The target is the putative Fe-S cluster assembly protein SufT from Gammaproteobacteria, possibly just one domain of it: MASRSVGKTLLLERDCEALLIPQAQPLTLPQGSAVRITQSLGGNFTLEVQGNLVLVMAEDRDALGMDEYDSSEDNAPLHDEKLSLQEKCWHQLHQCYDPEIPVDIVDLGLIYDLNLSPCEQQATRQLAYVTMTLTSPTCGMGPVIIEEVKRKLAKIDAVGTVTVELVFEPPWGREMMSDAAKLQLGLL

The starting design is an 86-residue minibinder: GKESKKFMKKFMKLVKEFTKELKDILKENGGKLYKDLDQFLKKFVKRLKELKKELKDEKEIKEFLKDARAVVKEYYKIFKNFLRNQ

Folding the sequences together gives this model.
């Protein structure tokens, strides 16, 4: 359903907060602005507005005339007792997208390590320690991606604390993408 | 041409083989579903790269990669639908 909205042109139904891509500069899009959806992944939207790309978060979907984001289907695996905690974490990481590149951050090769360890202050829960990078050290959207990782992992009941360490060694390169992602992006 | 028809038959045979493999993987109820998907896709794309080497013409390569992307997208759809129905 969400992928069927890509390419749609519509008029904003209310003023809408957005972030300019790639610098992550905040702006307000006025009600009635004509926008085109270029990317609808992970509940968020990338829009084209007068030659600019902007990111609109899932919580503002009503500005696009969309129903409230129902994450119950995307989060259904979190309630599956057959899946390990590690599998649930990887599932959530696959729900995080780069706002400019229509590939999740795992297939893009941005996740260098995921470590689960006992949480000292919550004995029944785990600390999720994520070591990750960005496609460029100067990427303005880095903080947005990091916060999305924290938010998605925090949805897992068994995860008590999420720490994200941003590293730039080894530097990310195209070869770190999965072969399937390379194929999808026309780089194979 | 005749070479193009032979190639398409090889491609379709590969797709049928891997579609069956994906369905078998999903039926086994592994606790490593993302790891299984990753291994499956690596194997499939490796076979696609082997087929790509049989093509000489850049137009034929472009069309093959377009079809291959569509198949990979369908495999992701099958996997995601499986997760939603658990």
């Amino acid at each position: 359903m969400a992928s069927r909205s890509v390419g749609k042109t519509l008029l904003l139904e209310r003023d809408c907060e957005a972030l300019l891509i790639p610098q992550a500069q905040p702006l307000t899009l006025p009600q009635g602005s004509a926008v085109r959806i270029t990317q609808s992944l992970g509940g968020n939207f990338t829009l084209e507005v007068q030659g600019n790309l902007v990111l609109v978060m899932a919580e503002d979907r009503d500005a696009l005339g969309m129903d409230e984001y129902d994450s119950s289907e995307d989060n259904a695996p979190l309630h599956d007792e057959k899946l390990s905690l590690q599998e649930k974490c990887w599932h959530q990481l696959h729900q995080c997208y780069d706002p400019e590149i229509p590939v999740d951050i795992v297939d893009l090769g941005l996740i260098y390590d995921l470590n689960l360890s006992p949480c000292e202050q919550q004995a029944t829960r785990q600390l999720a320690y994520v070591t990750m990078t960005l496609t460029s050290p100067t990427c303005g959207m880095g903080p947005v991606i990091i916060e999305e990782v924290k938010r998605k992992l925090a949805k897992i009941d068994a995860v008590g604390t999420v720490t994200v360490e941003l590293v730039f060694e080894p530097p990310w390169g195209r070869e770190m993408m999965s072969d399937a992602a390379k194929l999808q992006l026309g780089l194979l | 041409g005749k070479e193009s028809k032979k190639f398409m038959k090889k491609f379709m045979k590969l797709v049928k083989e891997f579609t069956k493999e994906l369905k078998d993987i999903l039926k086994e109820n592994g606790g490593k579903l993302y790891k299984d998907l990753d291994q499956f896709l690596k194997k499939f794309v490796k076979r696609l790269k082997e087929l790509k080497k049989e093509l000489k013409d850049e137009k034929e390569i472009k069309e093959f990669l377009k079809d291959a992307r569509a198949v990979v997208k369908e495999y992701y759809k099958i996997f995601k639908n499986f997760l939603r129905n658990q």

The site spans two regions of the target. One runs from a loop near D80 into a helix carrying E87, H91 and H94, with D107 nearby. The other is the C-terminal end, where acidic D179 accompanies nonpolar A180, L183 and L188. The starting binder meets the first mainly with a loop and the beginning of helix 2, and the second with helices 2 and 3.

Every structure and binding effect here comes from computation, not experiment. Each step applies substitutions to the parent, the best design so far, and is judged against it.

Step 1, L41->R/R69->Y, is predicted to impair binding. In the parent, binder L41 rests on target A180, while binder R69 lies against L183 and Q184 and makes a backbone hydrogen bond with the latter. Arginine brings charge to a small nonpolar contact, and tyrosine replaces a flexible chain with a rigid ring. Either could be disruptive, but the variant cannot be placed reliably on the target. The starting design remains the parent.

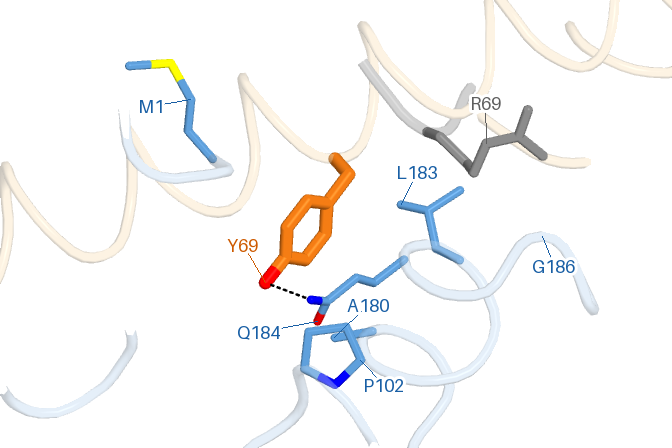
R69->Y near target L183 and Q184, with the old side chain in gray, the new one in orange and target residues in blue. Only one of the repeated predictions is pictured each time, with dashes for its possible hydrogen bonds; the description keeps to bonds found in a majority of the models.

Step 2, K32->G/K35->F/R84->K/Q86->E, ranks worse and is dropped. The two original lysines only graze target E87, but binder R84 forms a salt bridge with target E73, and binder Q86 sits against target D80. Lysine could in principle keep that bridge, whereas glutamate at 86 would face another acid. Removing positive charge near an acidic surface is a plausible cause, though the variant's pose is too uncertain to check.

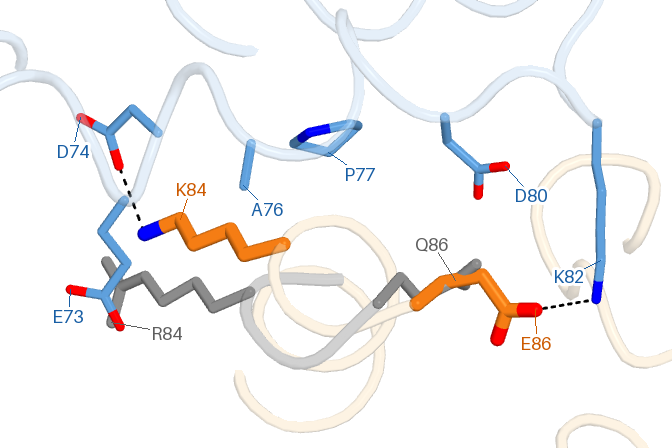
R84->K and Q86->E near target E73 and D80.

With step 3, G31->H/L65->F, predicted binding is stronger. Binder G31 hardly reaches the target, while histidine leans on target K82 and hydrogen-bonds to its backbone. At binder position 65, leucine only brushes target L183 and L188, and the larger phenylalanine packs against both. Each substitution seems to fill unused space, so they share the credit, and the variant becomes the parent.

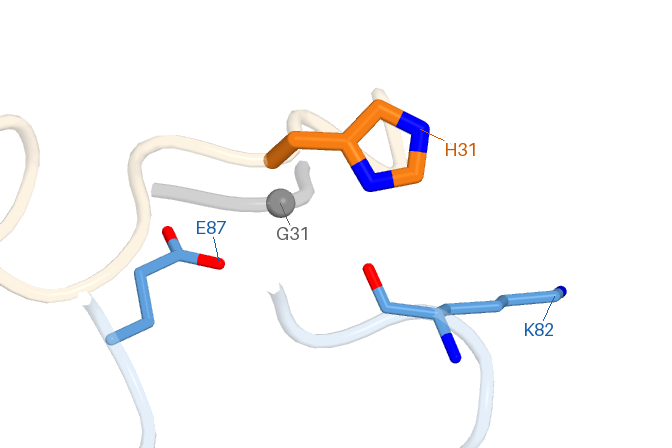
G31->H beside target K82 and E87.

Step 4, K49->H/Y76->F, brings a large predicted loss. Binder K49 pairs with target D179 and touches L188, and binder Y76 hydrogen-bonds to target D107 while resting on A180. Histidine is shorter than lysine and mostly uncharged, and phenylalanine has no hydroxyl, so both links to target aspartates are probably lost. No dependable pose emerges, and the parent stays.

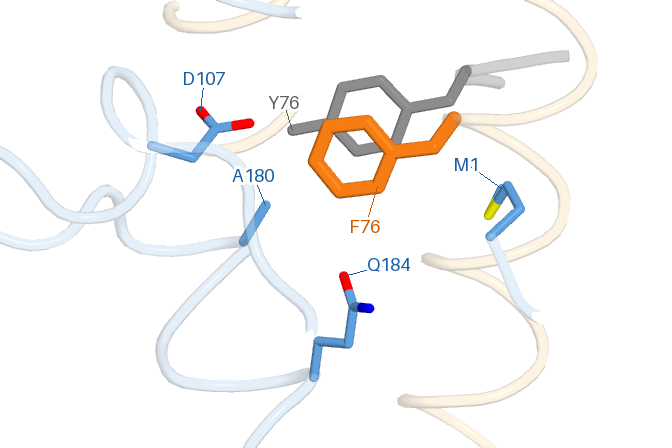
Y76->F near target D107 and A180.

After step 5, K35->H/K42->E, predicted binding is essentially unchanged. Neither lysine has a lasting contact in the parent. The new histidine just skims target E87 and the glutamate finds no steady partner, which fits the flat result. Neither is kept.

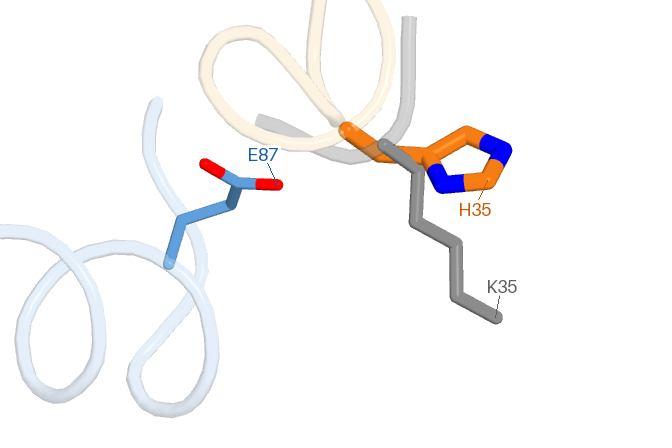
K35->H near target E87.

Step 6, D38->H/K42->E, is predicted to improve binding. Both binder positions start without stable contacts. Now H38 hydrogen-bonds to target D107, a partner that aspartate would tend to repel, and E42 hydrogen-bonds to the backbone of target D179 and A180, despite the nearby negative charge of D179. Since E42 found no partner in step 5, its new role may depend on H38.

The pose also shifts. Binder H31 gains contacts with target A76 and P77 and a hydrogen bond to D80. In exchange, binder Y34 loses a hydrogen bond to H91, and binder R69 and K73 loosen their hold on Q184. This variant is the new parent.

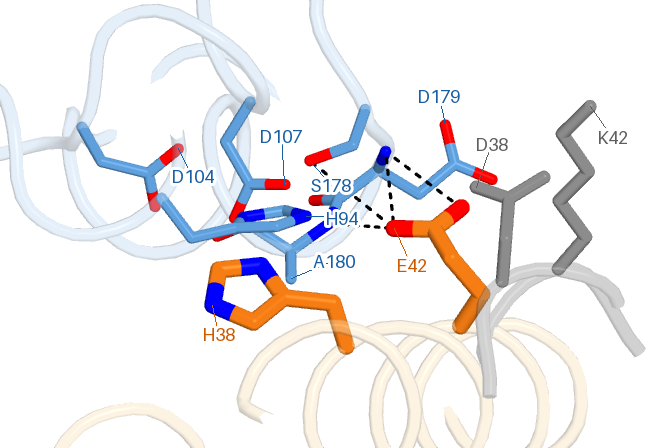
K42->E and D38->H near target D107, D179 and A180.

Step 7, K32->I/E42->S, ranks far worse. Binder K32 lies only lightly against target P77 and H91, while E42 holds the backbone of D179 and A180. Serine is probably too short to do that job, and isoleucine may be awkward in the loop. With no trustworthy pose, the two effects stay entangled, and the variant is discarded.

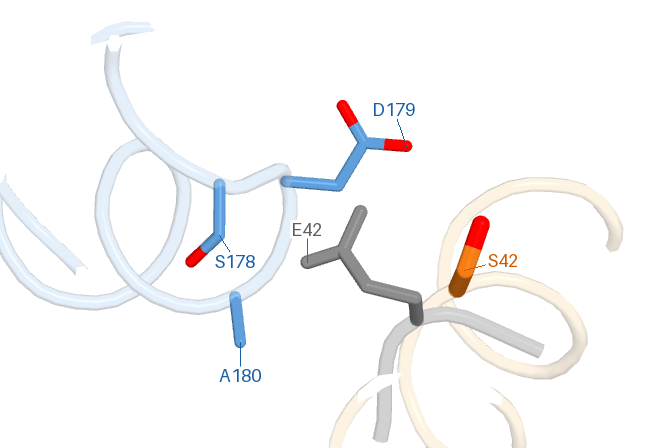
E42->S near target S178, D179 and A180.

Predicted binding is also much weaker after step 8, H38->N/E42->V/F65->M/R69->N, which is not kept. Valine cannot make the side-chain hydrogen bonds of binder E42, and asparagine may not reach target D107 as H38 does. Methionine and asparagine also shrink the binder's cover over target L183. These explanations rest on the parent's contacts, since the variant has no convincing placement.

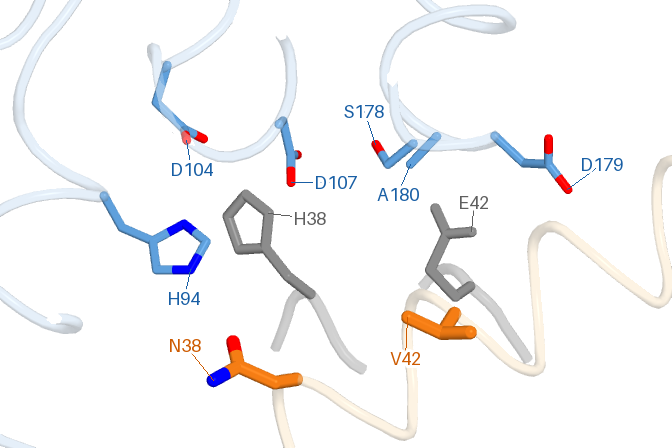
E42->V and H38->N, with the variant laid onto the parent's pose near target D107, D179 and A180.

Step 9, H31->W/L33->Y/Y34->L/K35->N, is predicted to impair binding severely. Tryptophan at binder position 31 loses the histidine's contacts with target A76, P77 and D80. Binder Y33 picks up a hydrogen bond to D80 but gives up the leucine's contacts with E87 and H91. Binder L34 still touches H91, yet loses the backbone hydrogen bond to it and the packing on H94 and Q95. A new hydrogen bond from binder N35 to H94 apparently cannot compensate. Two bulky rings may unseat this loop, and the parent is retained.

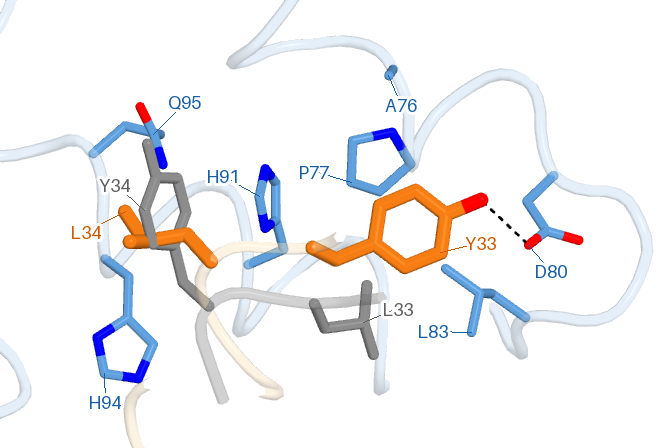
L33->Y and Y34->L among target P77, D80, L83 and H91.

For step 10, H38->Y/F65->W, predicted binding is reduced. Binder Y38 packs on target H94, D104 and D107, but its hydrogen bond goes to D104 instead of D107. Binder W65 meets the same two leucines as phenylalanine. The switched bond or the extra bulk might matter, though the contacts give no clear answer. Both substitutions are dropped.

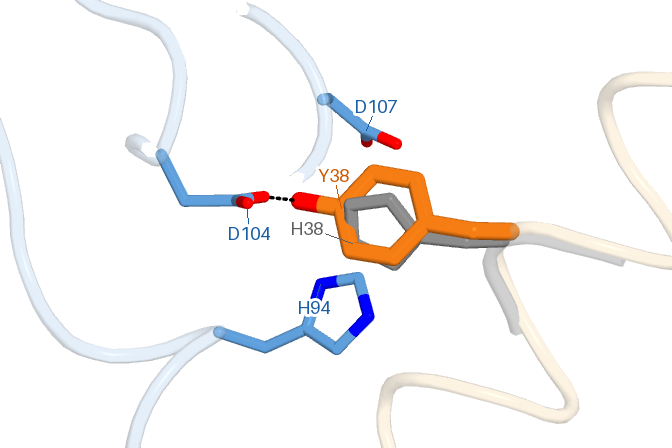
H38->Y near target H94, D104 and D107.

Step 11, K32->R/Y34->F/K49->R/K80->R, ranks worse. Binder R32 and F34 reproduce the old contacts, and R80 adds a hydrogen bond to target Y97. However, binder R49 keeps only the contact with target L188 and loses the salt bridge to D179, while binder H31 lets go of A76, P77 and D80. Those losses probably outweigh the new bond, so the parent stands. Keeping a charge does not guarantee keeping its salt bridge.

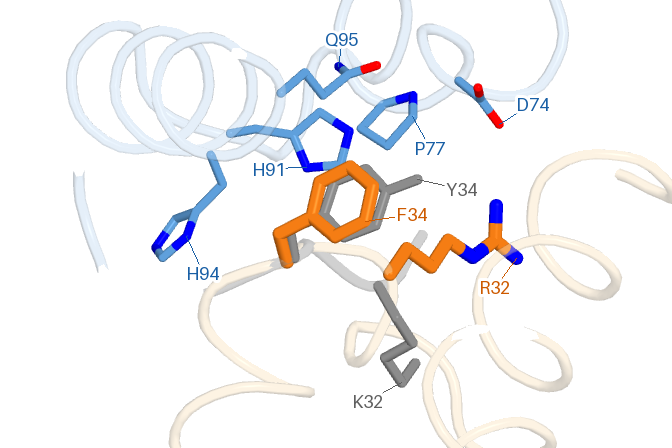
Y34->F and K32->R near target P77, H91, H94 and Q95.

A large predicted loss follows step 12, H31->M/A68->V/V72->I/R84->E. Methionine cannot replace the hydrogen bond from binder H31 to target D80. Binder A68 and V72 already touch target L183, so enlarging both may crowd it. Glutamate at binder position 84 should relieve a repulsion with target R4, but any benefit is hidden. The pose is unresolved, and nothing carries forward.

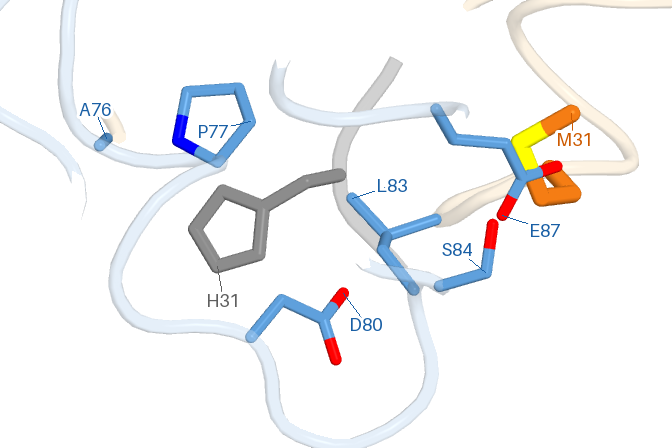
H31->M, with the variant laid onto the parent's pose near target A76, P77 and D80.

Step 13, L33->T/K35->H, yields a predicted gain and a new parent. The smaller threonine keeps contact with target L83 and H91 while releasing P77 and E87. Where binder K35 merely grazed target H94, histidine hydrogen-bonds to it and packs against both H94 and W90. Elsewhere, binder R69 gains a hydrogen bond to the backbone of L183, while H31 leaves A76 and P77 and V72 leaves Q184. The same histidine did little in step 5, so it may need the shifted pose or its smaller neighbor.

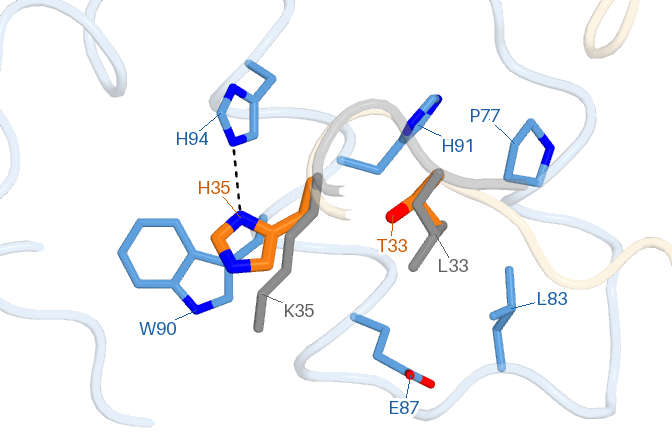
L33->T and K35->H near target L83, W90, H91 and H94.

Step 14, Y34->F/F65->Y, ranks about level with the parent, which stays. Binder position 34 loses its hydrogen bond to target D74 but keeps its packing and its backbone bond to H91. Binder Y65 keeps both leucine contacts and adds a hydrogen bond to the backbone of target L188. The two hydroxyl effects may cancel, or neither may matter much.

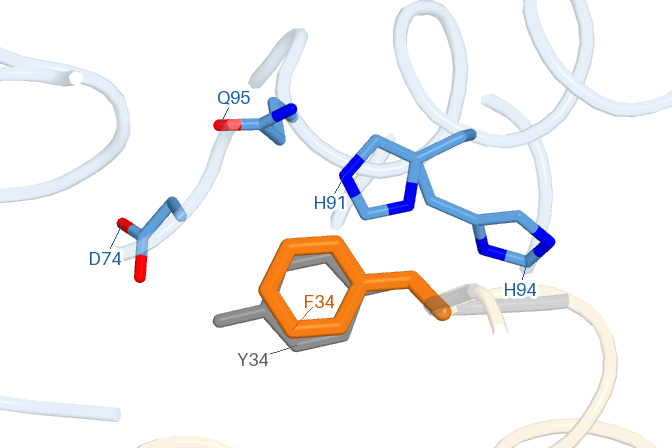
Y34->F near target D74, H91, H94 and Q95.

In step 15, G1->S/Y34->L/F65->Y/F79->Y, predicted binding is improved, and all four are kept. Binder L34 gives up target D74 but, unlike in step 9, retains the backbone bond to H91 and the packing on H91, H94 and Q95. Binder Y65 covers L183 and L188 as phenylalanine did, and positions 1 and 79 have no steady contact before or after. Binder V72 and K80 pick up packing on target L183 and M1, respectively. The contacts do not clearly explain the gain.

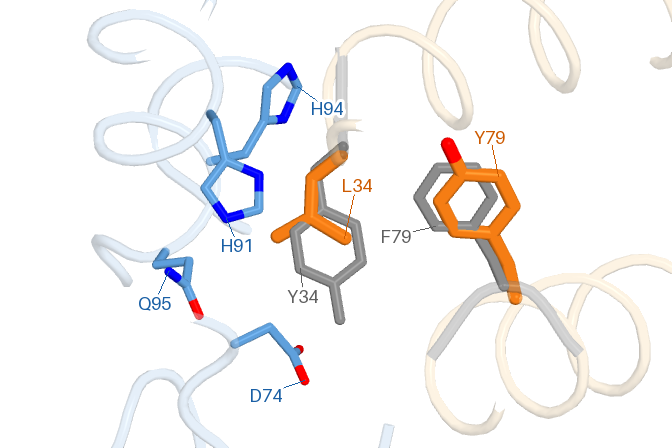
Y34->L and F79->Y, shown with target D74, H91, H94 and Q95.

The design from step 15 is the best overall. It ranks far better than the start, and its interface is predicted with confidence: SKESKKFMKKFMKLVKEFTKELKDILKENGHKTLHDLHQFLEKFVKRLKELKKELKDEKEIKEFYKDARAVVKEYYKIYKNFLRNQ

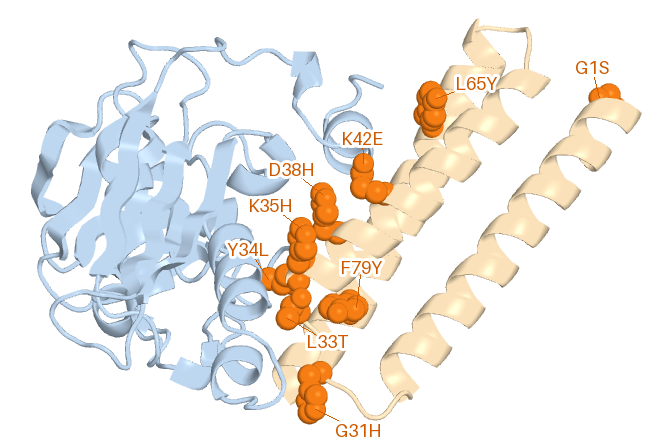
The final complex, with the target in pale blue, the binder in pale orange and side chains that differ from the start as orange spheres.

The predictions favor a binder that holds both regions of the site, although every step combined substitutions, so single-position preferences are inferences. In the first region, they favor histidines at binder positions 31, 35 and 38, hydrogen-bonding to target D80, H94 and D107. Among these sit a compact threonine at 33 and a leucine at 34, which packs on target H91, H94 and Q95 and keeps a backbone bond to H91.

At the target's C-terminal end, they favor glutamate at binder position 42 to meet the backbone of D179 and A180, and lysine at 49 for the D179 salt bridge. Phenylalanine or tyrosine at 65 covers target L183 and L188, with binder A68, R69 and V72 closing around L183.

The changes to avoid are those found in predicted losses: shortening E42, replacing K49 or R69, exchanging H31 or H38 for the alternatives tried, putting bulky rings in the loop or tryptophan at 65, and enlarging A68 and V72 together. Binder L41 and Y76 are also safer left alone.